# Substitutions in a minibinder against a Burkholderiaceae type VI secretion protein

The target was a type VI secretion protein from Burkholderiaceae.

Target sequence: MTDFARKLATWCLTACIAASLGGCAMPSVLSFKGDKVKWDAMAFSASDDVNNNSPVAVDVVFVTDEAMLARIAELPASKWFAGRADLVSTFPKSIGYRSWEFVPGQHLDVPGDTFDRPRVAAAFVFANYAGPGAHRVRIEQFSGRLAVQLDDNTLSVSAVK

Starting binder: QRKGRWVEVVFTEFDRDGERWTLRVHARYDPDADRYDLHAYATLADKPGPQVLLTAAQAAEILFN

Backbone model:
């Protein structure tokens, strides 16, 4: 009884493991919405008149799931900067960021490995301008070189050759 | 009276906790207050990425110690 039942259970467990491995490799699991961040570099440039001649904080934000994406995609920068510490503390696996602050006229080239090449549902740049506006740009490219331009009250992100 | 432009006034390296760092300080003259506004930060010297923002007192400690 025990030897037969053990052998039968072993065969059933083996079959379940094999089915699980096949299921884990299913195309639906591999089709999870995610892009690996493979930037070679990100260049930041602040104009001489940025943020009323004042330093401006800039966050590159990584969102790893769709629920968090829904929260961030319509969030203005002012609310992001006000709430970012609590948000990351509460949901450390769903959202992360890298932070800089630039003075007017400053330029910085950031190497791509600074971002640790995460797999993300989305990425954003927020700039903490004092003036009105959402000051949020969604990044659509996850490879190559990117440029972040900080003008008087306007944030933009573009590809660089 | 308009505030002046931001000018880099410190660019130097220092050692802290087994790592080589770069200290950078920018200053802007405020004529209404008759003082300088400061923006100070450190980054790793070999890997200039995320900043560690510093107070004026922290920057002074690095420069003069």
């Amino acid at each position: 009884m025990t030897d037969f039942a053990r052998k039968l259970a072993t065969w059933c467990l083996t079959a379940c493991i094999a089915a699980s491995l096949g299921g884990c490799a299913m195309p639906s699991v591999l089709s999870f919405k995610g892009d690996k961040v493979k930037w070679d570099a990100m260049a930041f440039s602040a104009s001489d008149d940025v943020n009323n001649n004042s330093p401006v904080a800039v966050d590159v934000v990584f969102v790893t799931d769709e629920a968090m994406l829904a929260r961030i995609a319509e969030l203005p920068a002012s609310k992001w900067f006000a709430g970012r510490a609590d948000l990351v503390s509460t949901f450390p696996k769903s959202i992360g960021y890298r932070s800089w602050e630039f003075v007017p006229g400053q330029h910085l080239d950031v190497p791509g490995d600074t971002f640790d090449r995460p797999r993300v549902a989305a990425a954003f740049v927020f700039a903490n301008y004092a003036g009105p506006g959402a000051h949020r740009v969604r990044i659509e490219q996850f490879s190559g070189r990117l440029a972040v331009q900080l003008d008087d009250n306007t944030l933009s992100v573009s590809a660089v050759k | 009276q308009r505030k002046g432009r931001w000018v880099e006034v410190v660019f130097t390296e220092f050692d802290r906790d087994g790592e080589r760092w770069t200290l950078r300080v920018h200053a802007r003259y405020d004529p209404d207050a008759d003082r300088y506004d400061l923006h100070a930060y450190a980054t790793l010297a070999d890997k200039p990425g995320p900043q560690v923002l510093l107070t004026a007192a922290q920057a002074a400690e690095i420069l003069f110690n």

Nothing was measured in a lab: every structure and outcome here is a computed prediction.

## Round 1: p.Gly4Gln/p.Pro48Val/p.Leu53Pro

In the starting binder, the first template, Gly4 made a backbone hydrogen bond to target Asn53. Pro48, in a loop, grazed target Leu108, Asp109 and Pro111, while Leu53, in the fourth strand, rested against target Glu101.

Carrying these substitutions, the modelled complex appeared far less stable than the template. No reliable binding position emerged. Proline can disrupt a strand, and replacing glycine can strain a loop, but neither effect was isolated.

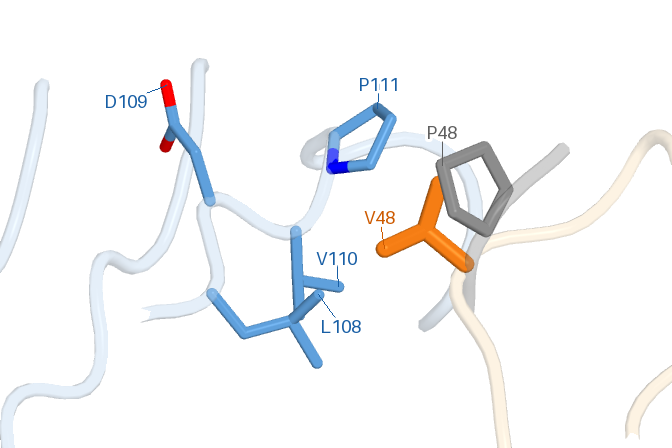
The p.Pro48Val site with target Leu108, Asp109, Val110 and Pro111; the old side chain is gray, the new one orange and the target blue. Only one of the repeated predictions is pictured each time, with dashes for its possible hydrogen bonds; the text goes by what most predictions agree on, which may be fewer bonds.

## Round 2: p.Pro50Ile

Binder Pro50, at the start of the fourth strand, lay against target Thr114.

Bearing p.Pro50Ile, the binder was predicted to bind more strongly, and it became the template. Ile50 only brushed Thr114, but binder Pro48 now packed against target Pro111. Isoleucine suits strands better than proline does, so it may have helped by settling the local backbone.

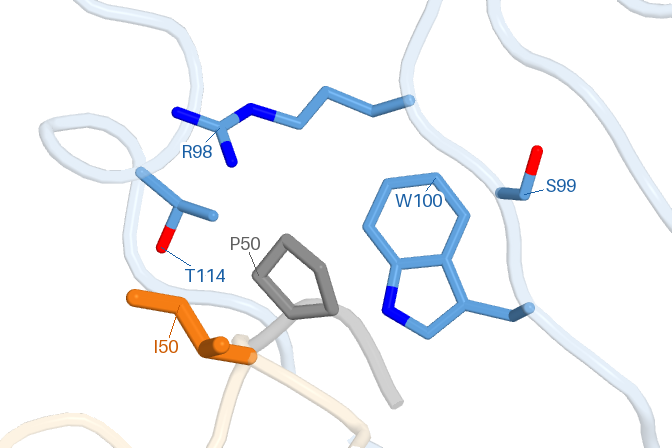
Binder p.Pro50Ile with target Arg98, Ser99, Trp100 and Thr114.

## Round 3: p.Trp6Tyr

Binder Trp6, in the N-terminal loop, hydrogen-bonded to the backbone of target Asn53 and nestled against Asn53, Pro55, Val103 and Pro104.

The variant was a far worse predicted binder than the template. Tyr6 kept the three nonpolar neighbours but lost Asn53. The binder shifted, giving up Gly4's bond to that residue, although its Arg5 gained a salt bridge to target Asp48. This template may have depended on the larger indole ring's reach.

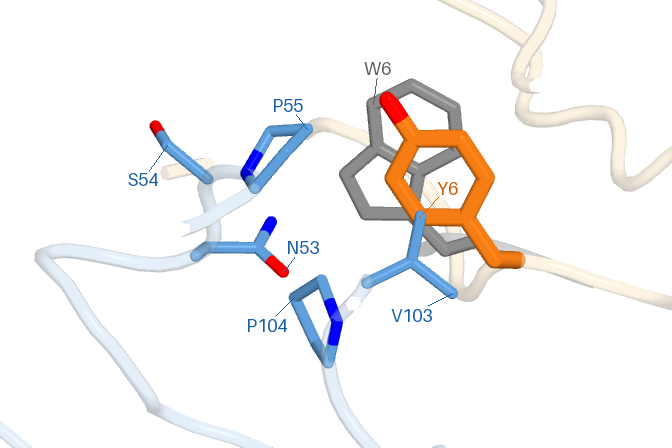
Binder p.Trp6Tyr with target Asn53, Ser54, Pro55, Val103 and Pro104.

## Round 4: p.Trp6Tyr/p.Pro48Val

In the template, Trp6 linked target Asn53 to the nonpolar patch around Pro55, and Pro48 leaned on target Pro111.

This pair was expected to bind far worse. Tyr6 again lost Asn53, Val48 merely skimmed target Leu108 through Pro111, and the Arg5 salt bridge reappeared. Since p.Trp6Tyr alone had been very costly, valine's own effect remained unclear.

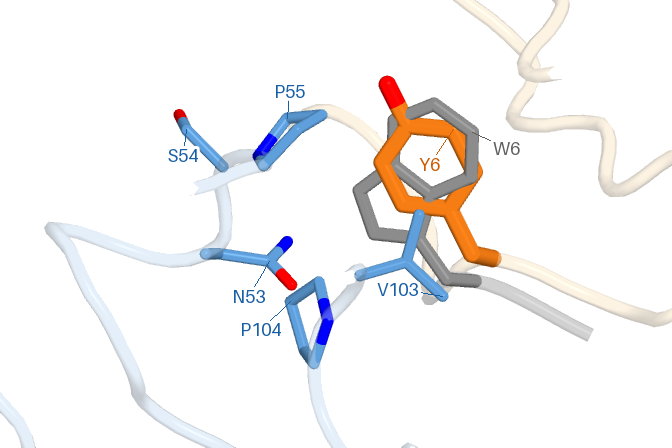
The p.Trp6Tyr site in the double variant, with target Asn53, Ser54, Pro55, Val103 and Pro104.

## Round 5: p.His26Phe/p.Tyr41Gln/p.Gln51Met

These binder positions lay in the second, third and fourth strands. His26 touched target Val103, and Tyr41 both contacted and hydrogen-bonded to target Gln106. Gln51 lay against target Trp100 and bonded to the Glu101 backbone.

With all three, the modelled complex appeared more stable, and they were carried forward. Phe26 covered Val103 and Gln106, Gln41 bonded to Gln106 and the Glu101 backbone, and Met51 packed against Trp100 and Glu101. Binder His39 lost its hydrogen bond to Glu101. Plausibly, greasier side chains suited valine and tryptophan while Gln41 took over the backbone bond, but the credit could not be divided.

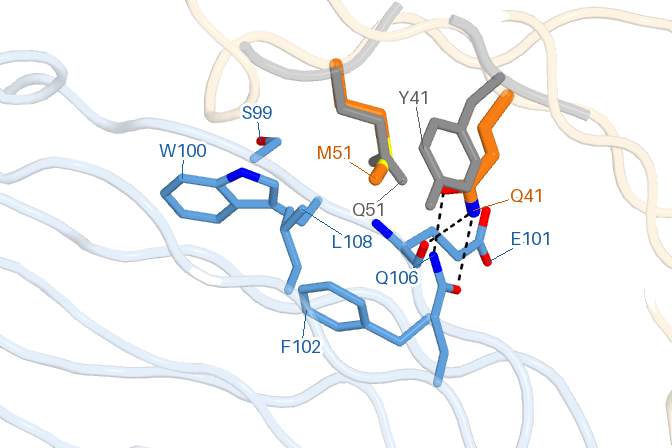
Binder p.Gln51Met and p.Tyr41Gln with target Ser99, Trp100, Glu101, Phe102, Gln106 and Leu108.

## Round 6: p.Arg28Trp/p.Leu53Ser

Binder Arg28, in the second strand, hydrogen-bonded to the backbone of target Asn53, and binder Leu53 contacted target Glu101.

Bearing both substitutions, the binder had essentially unchanged predicted strength, so the template stayed. Trp28 only grazed Asn53, whereas Ser53 added a hydrogen bond to Glu101. The binder moved, losing Trp6's packing against Asn53 and Pro48's against Pro111, while its Arg2 engaged target Asn52 and Asn53. Gains and losses may have cancelled.

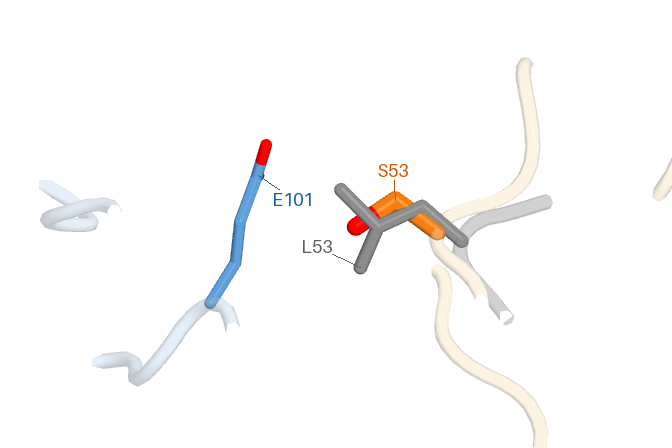
Binder p.Leu53Ser with target Glu101.

## Round 7: p.Arg5Asn/p.Phe26Ile/p.His39Arg

Binder Arg5 brushed target Asn53, and Phe26 covered target Val103 and Gln106. His39, in the third strand, fitted against target Pro55, Glu101 and Val103.

The variant was a far worse binder than the template in the prediction. Asn5 made no lasting contact, Ile26 touched Pro55 and Val103, and Arg39 traded histidine's packing for a salt bridge to Glu101. The binder shifted, and both Gly4 and Arg28 lost their bonds to Asn53. The new charge pair apparently could not make up for the disturbed fit.

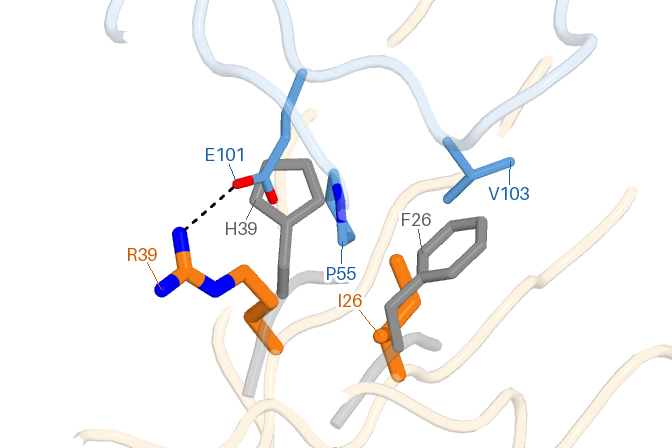
Binder p.His39Arg and p.Phe26Ile with target Pro55, Glu101 and Val103, the old binder laid onto the new pose.

## Round 8: p.Arg5Asn/p.Arg28Gln/p.Pro48Tyr

The binder's Arg5 lightly touched target Asn53, its Arg28 bonded to that residue's backbone, and its Pro48 rested on target Pro111.

This combination was expected to bind worse. Asn5 had no stable partner, Gln28 preserved the hydrogen bond, and Tyr48 packed against target Asp113 and made a backbone bond to Thr114. These contacts did not explain the decline, though losing two positive charges or proline's rigidity might have contributed.

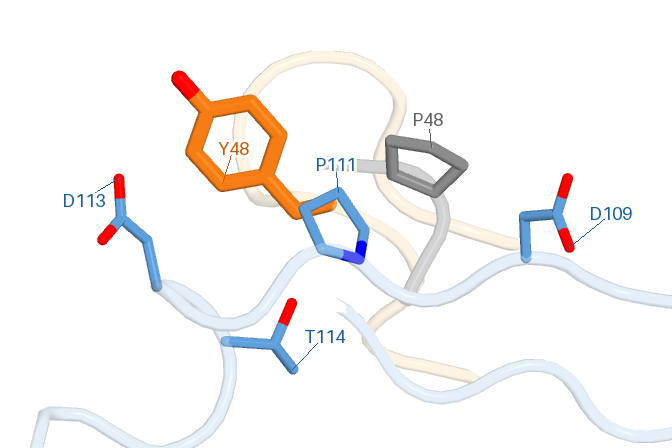
Binder p.Pro48Tyr with target Asp109, Pro111, Asp113 and Thr114.

## Round 9: p.Gln41Phe/p.Gly49Ala/p.Leu53Ile

Binder Gln41 bonded to target Gln106 and the Glu101 backbone. Gly49, in a loop, made a backbone bond to target Trp100, and Leu53 lay against Glu101.

Carrying these changes, the modelled complex appeared about as stable as the template, which was retained. Phe41 replaced its hydrogen bonds with packing against Gln106, Ala49 kept its bond and reached target Val110, and Ile53 still touched Glu101. Binder Trp6, Phe26 and Pro48 each lost some packing, suggesting a roughly even exchange.

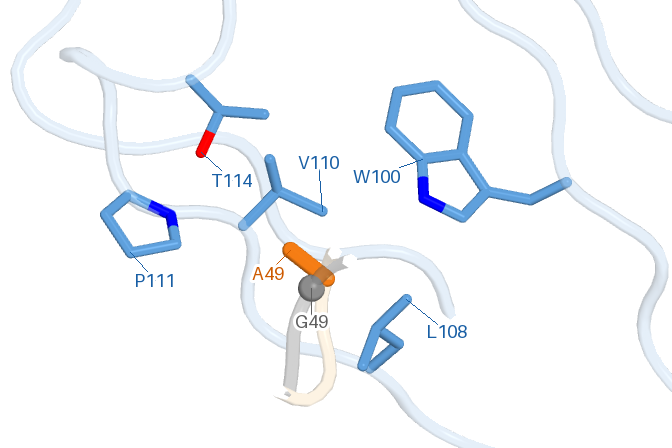
Binder p.Gly49Ala with target Trp100, Leu108, Val110, Pro111 and Thr114, the old binder laid onto the new pose.

## Round 10: p.Trp6Tyr

This substitution returned on the template from round 5, where binder Trp6 still held target Asn53, Pro55, Val103 and Pro104.

Bearing p.Trp6Tyr, the binder was predicted to bind with about the same strength, and the template stayed. Tyr6 lost Asn53 as before, but the binder held its position. The residues introduced at 26, 41 and 51 had probably made it less dependent on tryptophan, so the cost of a substitution depended on its background.

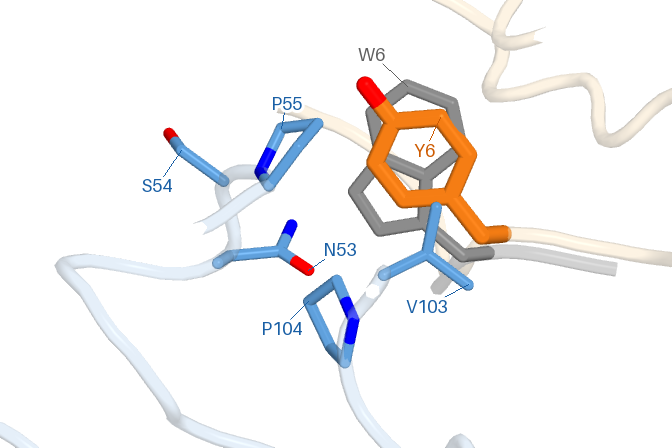
Binder p.Trp6Tyr on the updated template, with target Asn53, Ser54, Pro55, Val103 and Pro104.

## Round 11: p.Arg24Asn/p.Phe26Tyr

In the binder's second strand, Arg24 skimmed target Gln106 and His107, while Phe26 lay against Val103 and Gln106.

The variant was about as good a predicted binder as the template and was not adopted. Asn24 had no consistent contact, and Tyr26 kept only Val103. An aromatic ring on that valine seemed sufficient, with the Gln106 packing adding little.

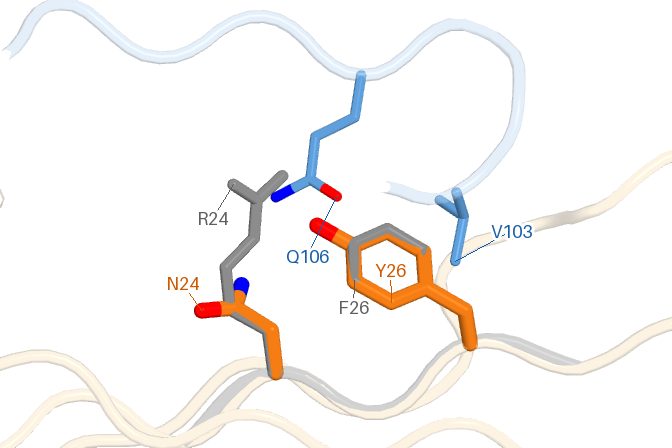
Binder p.Phe26Tyr and p.Arg24Asn with target Val103 and Gln106, the old binder laid onto the new pose.

## Round 12: p.Gln58Glu

Gln58, in the binder's helix, had no lasting contact with the target.

The variant was expected to bind about the same, leaving the template in place. Glu58 also stayed clear of the target, so its charge probably had little to act on.

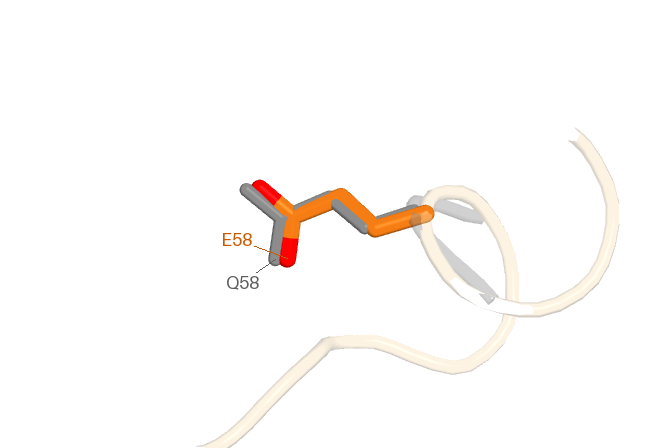
Binder p.Gln58Glu, with no target residue close enough to be drawn.

## Round 13: p.Arg28Leu

Binder Arg28 donated a hydrogen bond to the backbone of target Asn53.

With p.Leu28 in its place, the modelled complex appeared as stable as the template, which stood. Leucine only brushed Asn53, and Trp6 lost its packing there, but binder Gln1 met target Asn52 and Arg2 made backbone bonds to both asparagines. As in round 6, the N-terminus may have compensated.

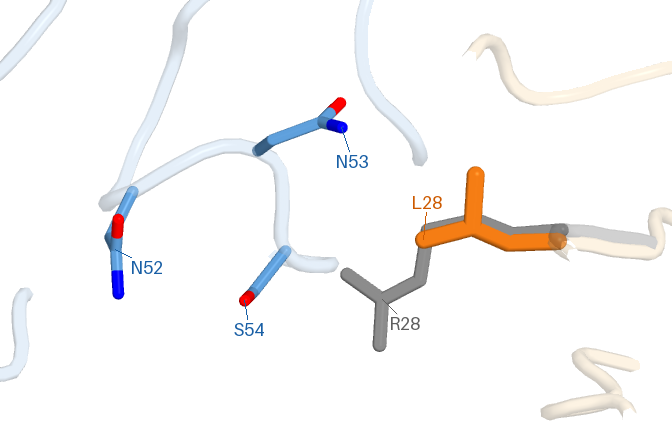
Binder p.Arg28Leu with target Asn52, Asn53 and Ser54.

## Round 14: p.Glu19Arg/p.Leu53Val

Glu19, in the binder's second strand, had no regular target partner, and Leu53 rested against target Glu101.

Bearing this pair, the binder was predicted to bind more strongly and became the template. Arg19 remained out of contact, Val53 still touched Glu101, and binder Pro48 lost its packing against target Pro111. The contacts did not account for the gain; valine's preference for strands or the charge reversal might have.

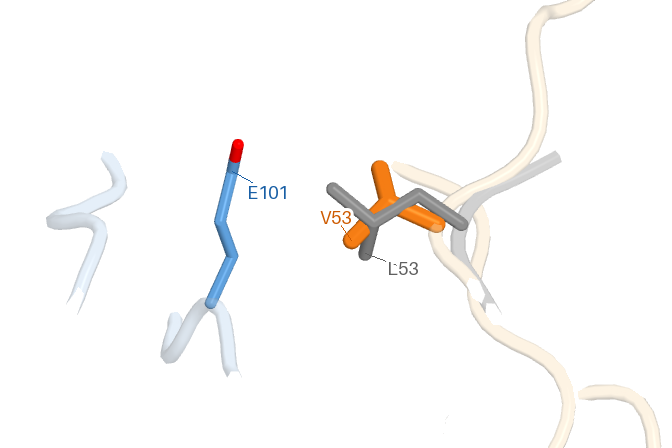
Binder p.Leu53Val with target Glu101.

## Round 15: p.His39Tyr

Binder His39 sat among target Pro55, Glu101 and Val103.

The variant was a worse predicted binder than the template. Tyr39 kept all three neighbours and even added a hydrogen bond to the Glu101 backbone, so lost contacts were not the explanation. The site may prefer histidine's compact ring to longer side chains, which would also fit the arginine in round 7.

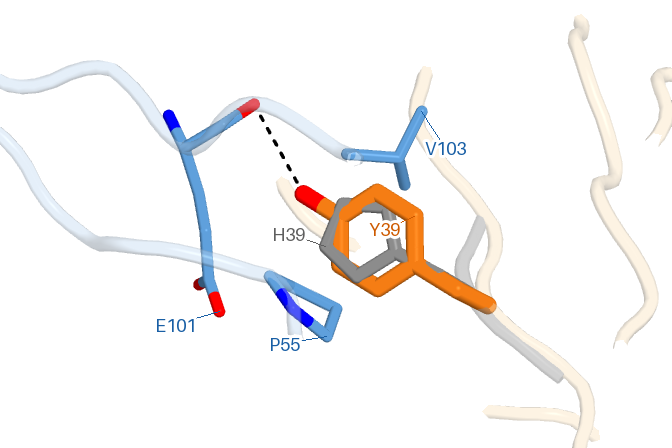
Binder p.His39Tyr with target Pro55, Glu101 and Val103.

## Round 16: p.Lys3Leu/p.Phe26Val/p.His39Tyr

Binder Lys3, in the N-terminal loop, grazed target Asn53. Phe26 touched target Val103, and His39 contacted Pro55, Glu101 and Val103.

This variant was expected to bind far worse. Leu3 and Val26 kept the same partners, and Tyr39 added a hydrogen bond to Glu101. However, the binder shifted, and Trp6 stopped packing against Asn53 and Val103 despite gaining a bond to Asn53. The drop exceeded that for p.His39Tyr alone, perhaps because position 26 lost its ring, although Leu3 could not be excluded.

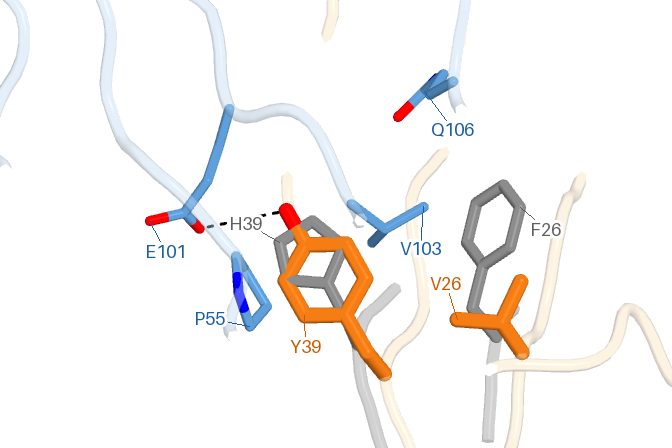
Binder p.His39Tyr and p.Phe26Val with target Pro55, Glu101, Val103 and Gln106.

## The resulting design

The best design came from round 14 and carried p.Glu19Arg/p.His26Phe/p.Tyr41Gln/p.Pro50Ile/p.Gln51Met/p.Leu53Val. It was predicted to bind far better than the starting binder, with a confidently modelled interface.

Final binder: QRKGRWVEVVFTEFDRDGRRWTLRVFARYDPDADRYDLHAQATLADKPGIMVVLTAAQAAEILFN

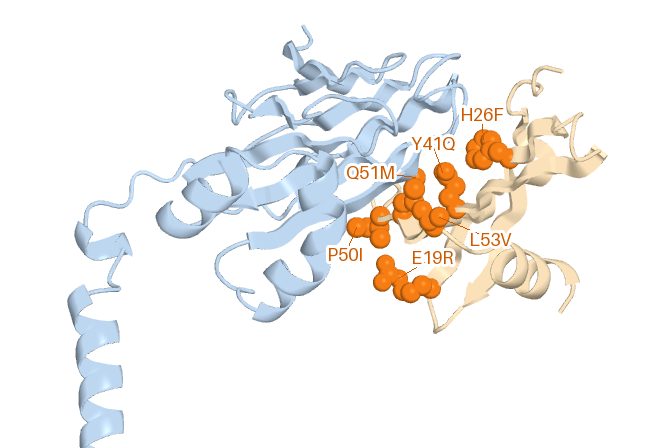
The final complex, with the target pale blue, the binder pale orange and side chains that differ from the start as orange spheres.

## What the predictions favored

The predictions favored rings against the target's nonpolar patch of Pro55, Val103 and Pro104: tryptophan at binder position 6, phenylalanine or tyrosine at 26, and histidine at 39. Tyrosine at 6 was tolerated only after the strands had changed.

Along target Trp100 and Glu101, they favored a backbone hydrogen bond from binder 49, nonpolar methionine at 51 and valine at 53, with glutamine at 41 bridging Glu101 and Gln106. Those three side chains arrived in combinations, so their individual value remained uncertain. Isoleucine at 50 helped on its own. Target Asn53 was held by hydrogen bonds from binder Gly4, Trp6 and Arg28, though Arg28 was replaceable.

The predictions argued against tyrosine at 39 and, less directly, against arginine there, branched aliphatic residues at 26, proline at 53 and replacing Pro48. An extra hydrogen bond or salt bridge was not enough by itself to improve predicted binding.